Practice problems on a nanobody against a bacterial SUI1 domain-containing protein

The target, a SUI1 domain-containing protein from Bacteria (possibly one domain of it): MRQESYKKQVPQGTQVYSTDPDPLPPPAAPDPGPPPKQQTARIWRDSKRRKGKTVTVIGGLQHDPATFEELLKTLKKSLGAGGTFKDGEIEIQGDHREAISAFFLKLGYKVKAVGG
The starting binder, a nanobody of 125 residues: QVQLVESGGGVVQTGDSLMLSCTVSGHTFNIVVLGWFRQTPRKQREFVAAIRRIPPSTIYGNSVKGRFTVSRDNAKNMVYLRMNSLKPEDTAVYFCAVQGDGTLDESVPENYDYWGQGTQVTVSS

Modelled complex:
Amino acid sequence: MRQESYKKQVPQGTQVYSTDPDPLPPPAAPDPGPPPKQQTARIWRDSKRRKGKTVTVIGGLQHDPATFEELLKTLKKSLGAGGTFKDGEIEIQGDHREAISAFFLKLGYKVKAVGG
Amino acid sequence: QVQLVESGGGVVQTGDSLMLSCTVSGHTFNIVVLGWFRQTPRKQREFVAAIRRIPPSTIYGNSVKGRFTVSRDNAKNMVYLRMNSLKPEDTAVYFCAVQGDGTLDESVPENYDYWGQGTQVTVSS
């Protein structure tokens, strides 16, 4: 895997007018964690946490918050469903296990169906 | 269907900078990788750079590493290739392309599903 982003610092954004010039560059934020092929998305259906309404839960991933936000946004648009990210897990309303598994596989993740 | 349109090509001098744009339209939700390739008449298409959508990451061909930067603007569905320190060897037709299968090698042109028509970049001595 060749990931140039960690070697080449992309300064966009900047920091936006940071008020403290002393801090380290925001490098921890640019590190999204291991690449997809080194992670397994654990996917299961849950009906306990939403008063009996079914959700599909995705767990087991290691990413920065911006990456989780992009995953959530893309899944909600792709599936036409509501969803949220909480406690390290993505929840999507409804039973979308098959479609969500296909989505993560296309992104290069390994996928494991939990409880099923 | 996906449509790709490159822009920003032209004639520049050695040492100049130039920025190419790729506008992506159509059914874009399944796009995982956008790549830039270039071609001269004597050679097969050469991989220049790629950017992954989720998680975001970039990769560069060895001949452009350190000089070129790929970036994207999700709100505008645009991807950019900023080319600095241009050399006559960078003269080529530049293509953007996209693929929906993130398990495939980004540097292999045959793995890309949709291609733009290309934009000419010419770097004079």
């Amino acid at each position: 895997m060749r990931q140039e982003s960690y070697k080449k610092q992309v300064p966009q954004g900047t920091q936006v007018y940071s008020t403290d010039p002393d801090p380290l560059p925001p490098p921890a934020a640019p590190d999204p964690g291991p690449p997809p092929k080194q992670q397994t998305a654990r996917i299961w259906r849950d009906s306990k946490r939403r008063k009996g309404k079914t959700v599909t839960v995705i767990g087991g991933l290691q990413h920065d918050p911006a990456t989780f936000e992009e995953l959530l946004k893309t899944l909600k648009k792709s599936l036409g469903a509501g969803g949220t990210f909480k406690d390290g897990e993505i929840e999507i309303q409804g039973d979308h296990r098959e479609a969500i598994s296909a989505f993560f596989l296309k992104l290069g993740y390994k996928v494991k169906a939990v409880g099923g | 269907q996906v449509q790709l349109v490159e822009s920003g090509g032209g004639v520049v001098q050695t040492g100049d900078s130039l920025m190419l744009s790729c506008t992506v339209s159509g059914h874009t939700f399944n796009i995982v990788v956008l790549g830039w390739f270039r071609q001269t008449p004597r050679k097969q298409r050469e991989f220049v750079a790629a950017i992954r959508r989720i998680p975001p990451s970039t990769i560069y061909g060895n001949s452009v590493k350190g000089r070129f930067t790929v970036s994207r603007d999700n709100a505008k569905n645009m991807v950019y290739l900023r080319m600095n320190s241009l050399k006559p060897e960078d003269t080529a037709v530049y293509f953007c392309a996209v693929q929906g299968d993130g398990t495939l090698d980004e540097s292999v042109p045959e793995n890309y599903d949709y291609w733009g028509q290309g934009t000419q970049v010419t770097v004079s001595s």

Residues of both chains are counted sequentially from the first one shown, so the nanobody numbers follow no antibody scheme. The structures and the outcomes below are all computed estimates, and only experiments could confirm them.

In the starting model, the binder's first two CDRs and its third meet a mixed surface. Binder V32, in CDR1, rests against target L107. In CDR2, R53 forms a salt bridge with target E70 and a hydrogen bond to T74, I54 lies against E70, L71 and T74, and P55 touches P32, P36 and H63. In CDR3, the backbone of G102 hydrogen-bonds to the backbone of target K106. The site therefore offers greasy leucines, a proline-rich loop and several charged groups. Each candidate below changes the parent sequence, meaning the best design so far.

Problem: The first candidate carries F29->E in CDR1. In the parent sequence, F29 has no steady contact with the target. Is predicted binding to the target enhanced by the F29->E variant?

Solution: No, it is essentially unaltered in the prediction. E29 only grazes target T74 and K77, the pose shifts, and I54 loses its contact with T74. An acid near a lysine could be favorable, but so light a contact probably adds little. The parent sequence keeps F29.

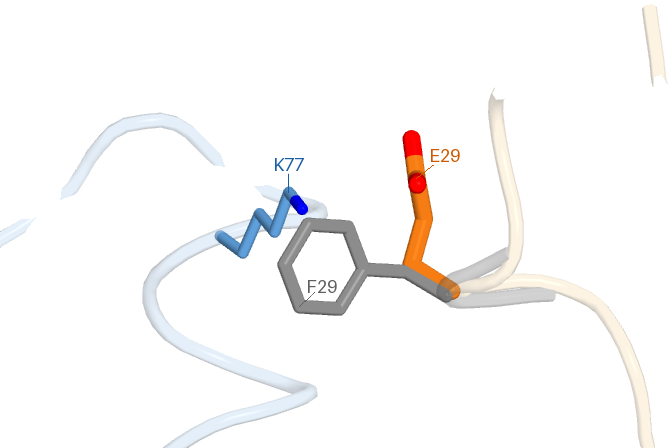
Close-up of F29->E, with the old side chain gray, the new one orange and target residue K77 blue; the old binder is laid onto the new pose. These views use one predicted model apiece and draw its polar contacts as dashes; the description keeps to bonds found in a majority of the models.

Problem: Now take R52->I in CDR2. R52 makes only light contact with target L107. Evaluate the effect of R52->I on the modelled affinity of the binder for the target.

Solution: Predicted affinity decreases, and by a large margin. The model no longer settles on a reliable placement, so there are no new contacts to read. Isoleucine gives up arginine's charge and hydrogen-bonding ability, which may matter, though one light contact does not explain so large a drop. R52 stays.

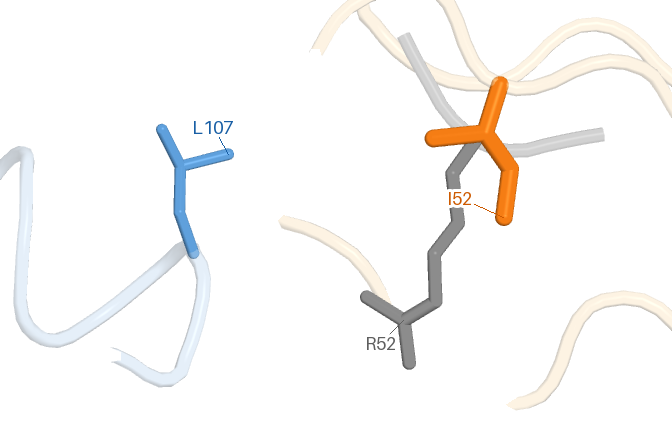
Close-up of R52->I beside target residue L107.

Problem: In CDR1, V32 rests against target L107. The candidate mutation is V32->Q. Tell me if V32->Q compromises predicted binding.

Solution: Yes, the model expects binding to be badly compromised, and it gives no trustworthy pose for the variant. The likely reason is polarity: glutamine is a poor partner for a leucine that a small greasy side chain had covered. V32 stays.

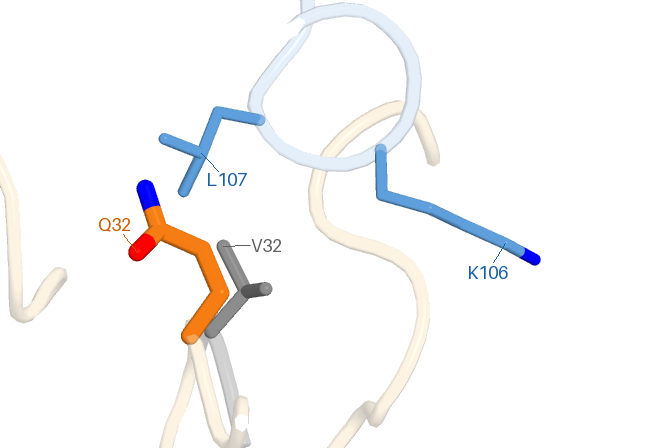
Close-up of V32->Q near target residues K106 and L107, with the variant laid onto the earlier design's pose.

Problem: P55 in CDR2 touches target P32, P36 and H63. The candidate replaces it by P55->Y. Does P55->Y make this binder stickier to the target, as far as the model can tell?

Solution: Yes, much stickier by prediction. Y55 covers P32, P34, P35, P36 and H63, and its side chain hydrogen-bonds to the backbone of G33. The pose shifts too, bringing I54 against L107 and N74 against E70. A large aromatic side chain with a hydroxyl plausibly suits a proline-rich loop. The mutation is carried forward, so the parent sequence now has Y55.

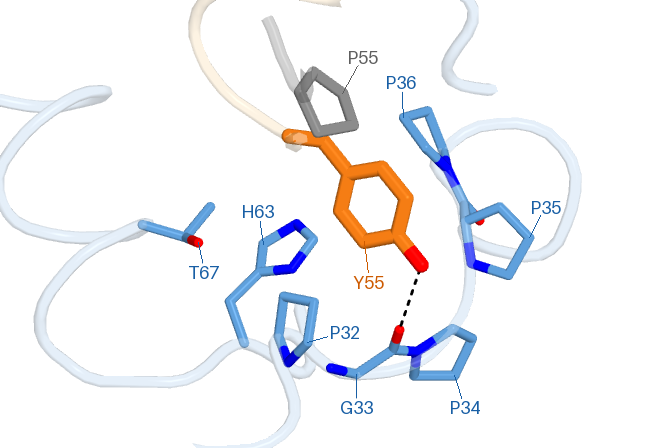
Close-up of P55->Y among target residues P32, G33, P34, P35, P36, H63 and T67.

Problem: G102 in CDR3 joins target K106 through a hydrogen bond between the two backbones. The candidate is G102->D. Does predicted binding survive G102->D intact?

Solution: No, it is predicted to weaken. The backbone hydrogen bond to K106 is still there, and D102 also lies against L107 in a shifted pose. The added contact may be a poor one, since it sets a charged side chain against a greasy leucine where glycine had no side chain at all. G102 stays.

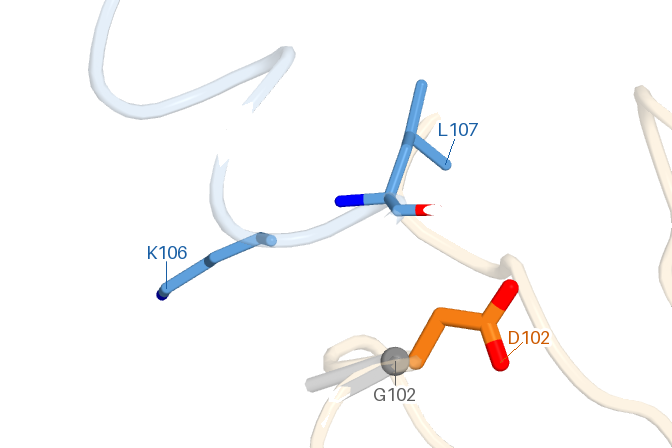
Close-up of G102->D with target residues K106 and L107.

Problem: I54 in CDR2 now lies against target E70, L71, T74 and L107. Were the binder to carry I54->R, how would it be expected to fare against the target relative to the parent sequence?

Solution: Likely far worse than the parent. No dependable pose emerges. Arginine might have been drawn to the acid E70, but it is long and charged, and it probably fits badly where isoleucine met two leucines. I54 stays.

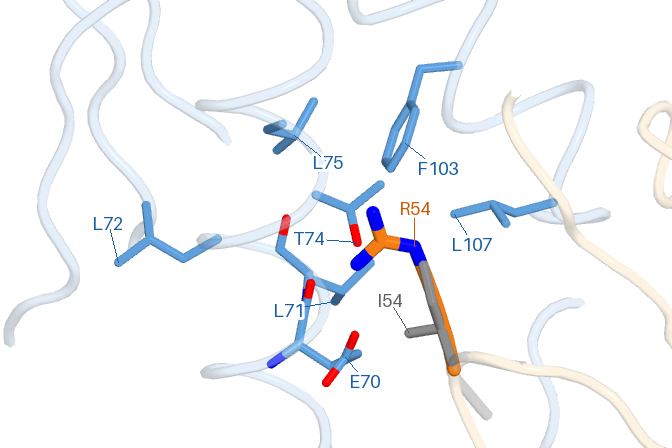
Close-up of I54->R near target residues E70, L71, L72, T74, L75, F103 and L107, with the variant laid onto the earlier design's pose.

Problem: The same residue, with the same four neighbors (target E70, L71, T74 and L107), is mutated differently: I54->Q. Is predicted binding enhanced by the I54->Q variant?

Solution: No, it is strongly diminished in the prediction, again without a reliable pose. Glutamine is uncharged, so charge alone is unlikely to be the difficulty at this position. The loss of a greasy surface facing L71 and L107 is a simpler inference. I54 stays.

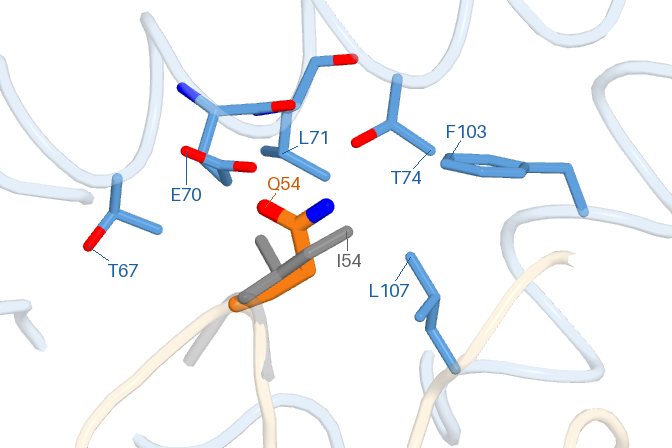
Close-up of I54->Q near target residues T67, E70, L71, T74, F103 and L107, with the variant laid onto the earlier design's pose.

Problem: Return to G102, whose backbone hydrogen-bonds to the backbone of target K106. Evaluate the effect of G102->S on the computed affinity of the binder for the target.

Solution: Predicted affinity decreases. The binder takes up a different pose, in which the serine side chain, rather than the residue's backbone, hydrogen-bonds to the backbone of K106. Even this small side chain seems to disturb the arrangement that glycine allows. G102 stays.

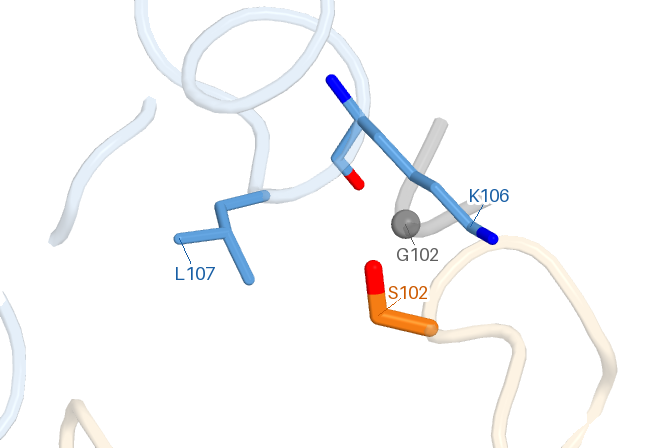
Close-up of G102->S with target residues K106 and L107.

Problem: Y55 covers target P32, P34, P35, P36 and H63 and hydrogen-bonds to the backbone of G33. The candidate is Y55->L. Tell me if Y55->L compromises predicted binding.

Solution: Yes, binding is expected to be severely compromised. In a shifted pose, L55 touches only P36. Leucine is greasy, but it is smaller than tyrosine and cannot form the hydrogen bond, so both coverage and polarity may be missed. Y55 stays.

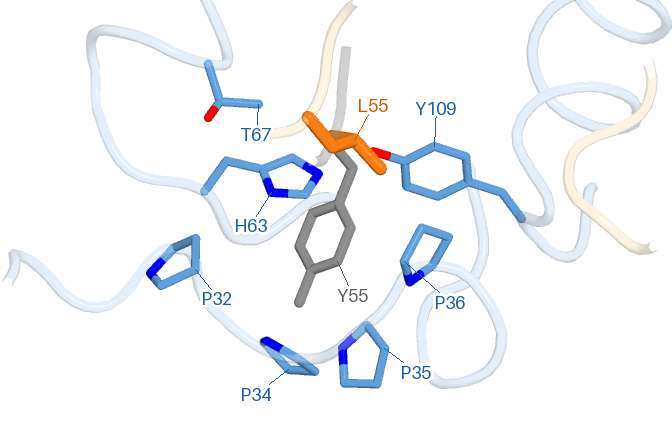
Close-up of Y55->L near target residues P32, P34, P35, P36, H63, T67 and Y109.

Problem: In CDR3, G100 sits at the margin, just brushing target K106. The candidate is G100->S. Does G100->S make this binder stickier to the target in the model?

Solution: No, it is predicted to be less sticky. S100 has no steady contact with the target, and the whole pose differs. Serine may disfavor a loop shape that glycine permits, but the contacts themselves do not explain the result. G100 stays.

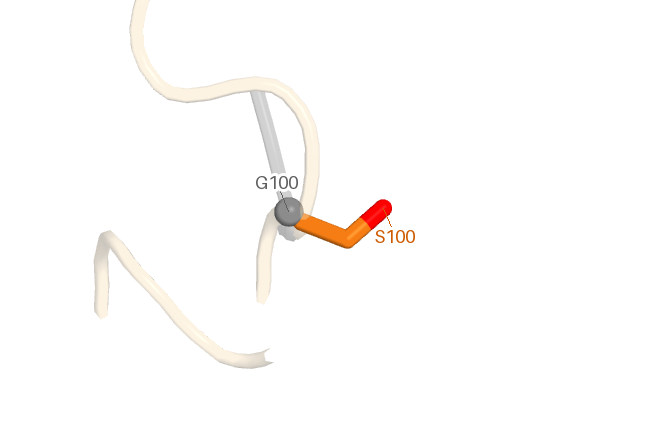
Close-up of G100->S, with the old binder laid onto the new pose; no target residue is close enough to be drawn.

Problem: T103, also in CDR3, has light contact with target L105, K106 and G108. The candidate is T103->Y. Does predicted binding survive T103->Y intact?

Solution: No, it is expected to weaken greatly, and the model offers no pose worth trusting. Tyrosine is much larger than threonine, so crowding beside this stretch of the target is a reasonable suspicion. T103 stays.

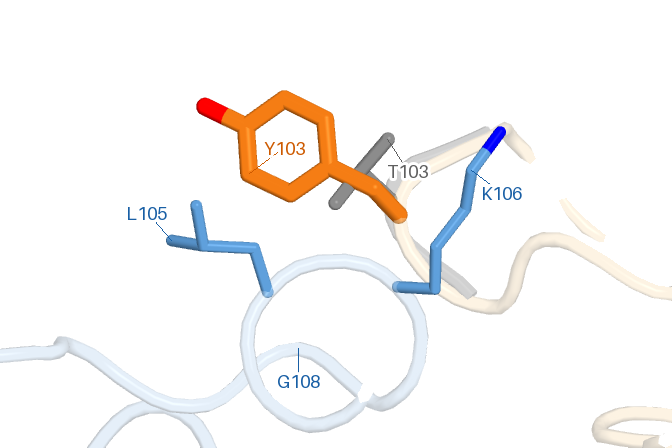
Close-up of T103->Y near target residues L105, K106 and G108, with the variant laid onto the earlier design's pose.

Problem: P56 in CDR2 rests against target P32. Were the binder to carry P56->M, how would it be expected to fare relative to the parent sequence?

Solution: Likely far worse than the parent, with no settled pose. Methionine is also greasy, so greasiness alone does not appear to be enough. It is far more flexible than proline, and that loss of rigidity may be the cost. P56 stays.

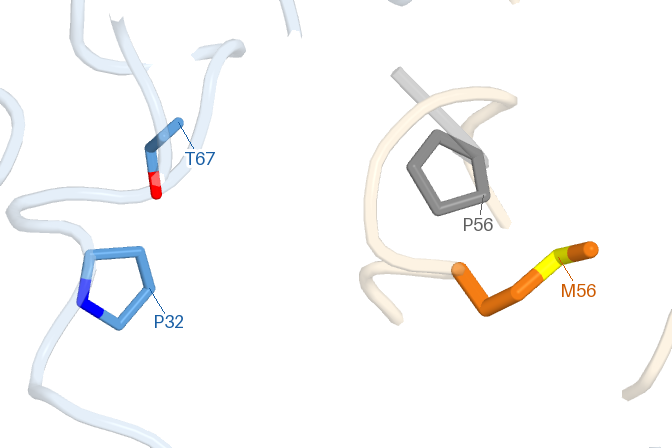
Close-up of P56->M near target residues P32 and T67.

Problem: Y55 is mutated once more, this time by Y55->Q. The tyrosine covers target P32, P34, P35, P36 and H63, with a hydrogen bond to the backbone of G33. Is predicted binding enhanced by the Y55->Q variant?

Solution: No, it is essentially unaltered in the prediction. Q55 touches P32, P36, H63 and T67, and its side chain hydrogen-bonds to the backbone of both G33 and P34. The pose shifts, and R52 gains contact with P36. The extra hydrogen bonding may make up for the lost aromatic ring. With no clear gain, the parent sequence keeps Y55.

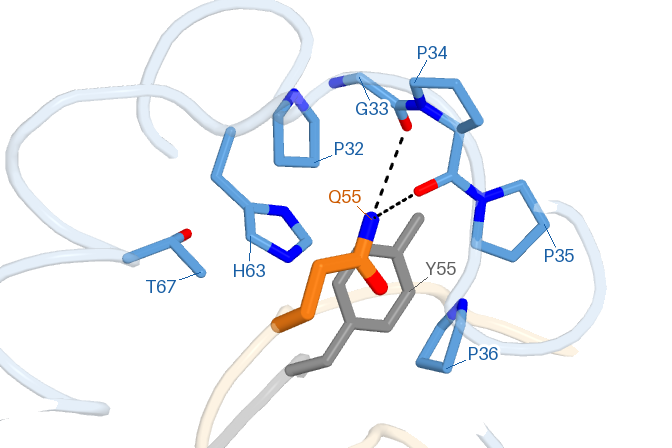
Close-up of Y55->Q among target residues P32, G33, P34, P35, P36, H63 and T67.

Problem: R52, lightly touching target L107, is mutated by R52->K. Evaluate the effect of R52->K on the modelled affinity of the binder for the target.

Solution: Predicted affinity decreases. The pose is different, and the K52 side chain hydrogen-bonds to the backbone of target D87 instead. Lysine keeps the positive charge, so charge alone does not seem to account for arginine's value here. R52 stays.

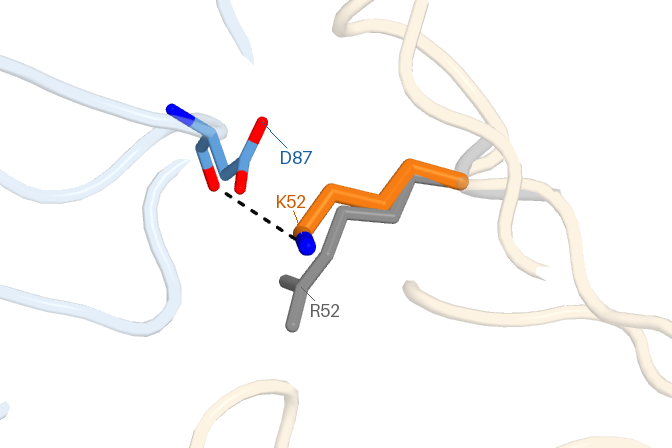
Close-up of R52->K near target residue D87, with the old binder laid onto the new pose.

Problem: In the current parent sequence, F29 lies against target K77 and S78. The candidate is F29->Y. Tell me if F29->Y compromises predicted binding.

Solution: It doesn't; the model expects it to strengthen binding plainly. Y29 keeps its contact with K77 but not S78, and the pose shifts. Tyrosine retains the aromatic ring and adds a polar hydroxyl, which may suit this charged edge, though the contact list alone does not explain the gain. The mutation is carried forward, so the parent sequence now has Y29 and Y55.

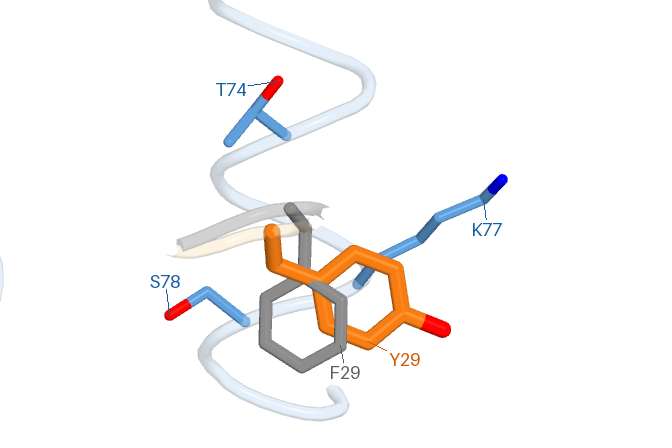
Close-up of F29->Y near target residues T74, K77 and S78.

Problem: I54 lies against target E70, L71, T74 and L107. The candidate is I54->V. Does I54->V make this binder stickier to the target, by prediction?

Solution: No, it is predicted to be less sticky. V54 still meets E70 and L71 but no longer reaches T74 or L107, and the salt bridge between binder D101 and target K106 is lost. Valine is greasy but smaller, so it probably fills the space less well. I54 stays.

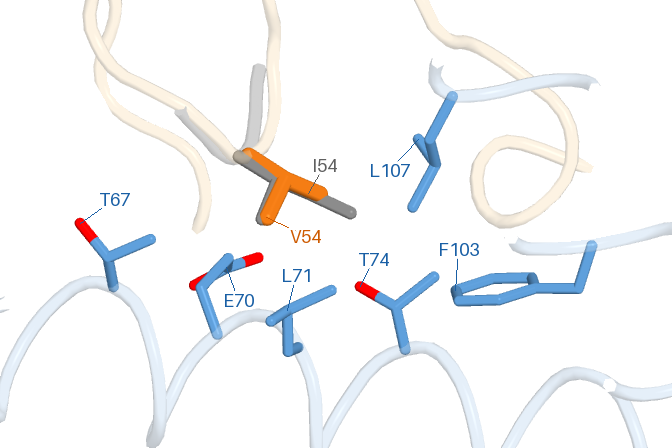
Close-up of I54->V near target residues T67, E70, L71, T74, F103 and L107.

The best design overall is the starting nanobody with P55->Y and F29->Y, predicted to bind far better than the start: QVQLVESGGGVVQTGDSLMLSCTVSGHTYNIVVLGWFRQTPRKQREFVAAIRRIYPSTIYGNSVKGRFTVSRDNAKNMVYLRMNSLKPEDTAVYFCAVQGDGTLDESVPENYDYWGQGTQVTVSS

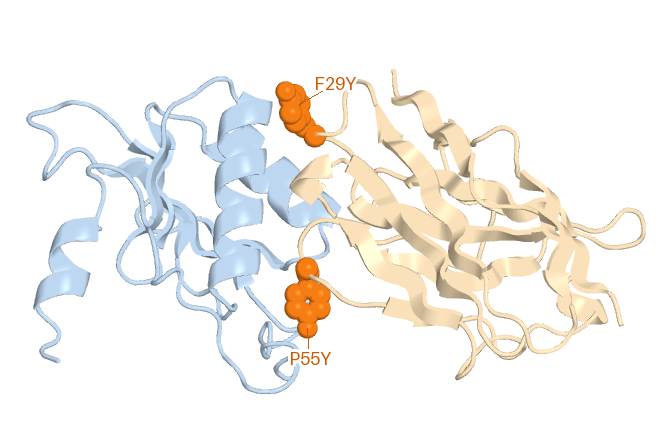
The whole final complex, with the target pale blue, the binder pale orange and the side chains that differ from the start shown as orange spheres.

What does this target want from a binder? At position 55, facing the P32 to P36 loop and H63, the predictions favor a side chain that both covers the prolines and hydrogen-bonds to the loop's backbone. Tyrosine does so, glutamine does about as well, and leucine falls far short. Next to it, P56 is best left as proline.

At position 54, against E70, L71, T74 and L107, they favor isoleucine: valine loses some ground, while glutamine and arginine lose much more. V32, against L107, should likewise stay greasy rather than become glutamine. R52 is favored over both lysine and isoleucine, for reasons the contacts only partly show. Position 29, near K77, does best with tyrosine, while glutamate brought no gain when tried in the starting design.

In CDR3, the predictions favor keeping G102 beside K106, along with G100, and avoiding a bulky tyrosine at T103. R53, N74 and D101 also make polar contacts in the final model, with T74, E70 and K106 respectively, but none of them was mutated, so their importance remains open.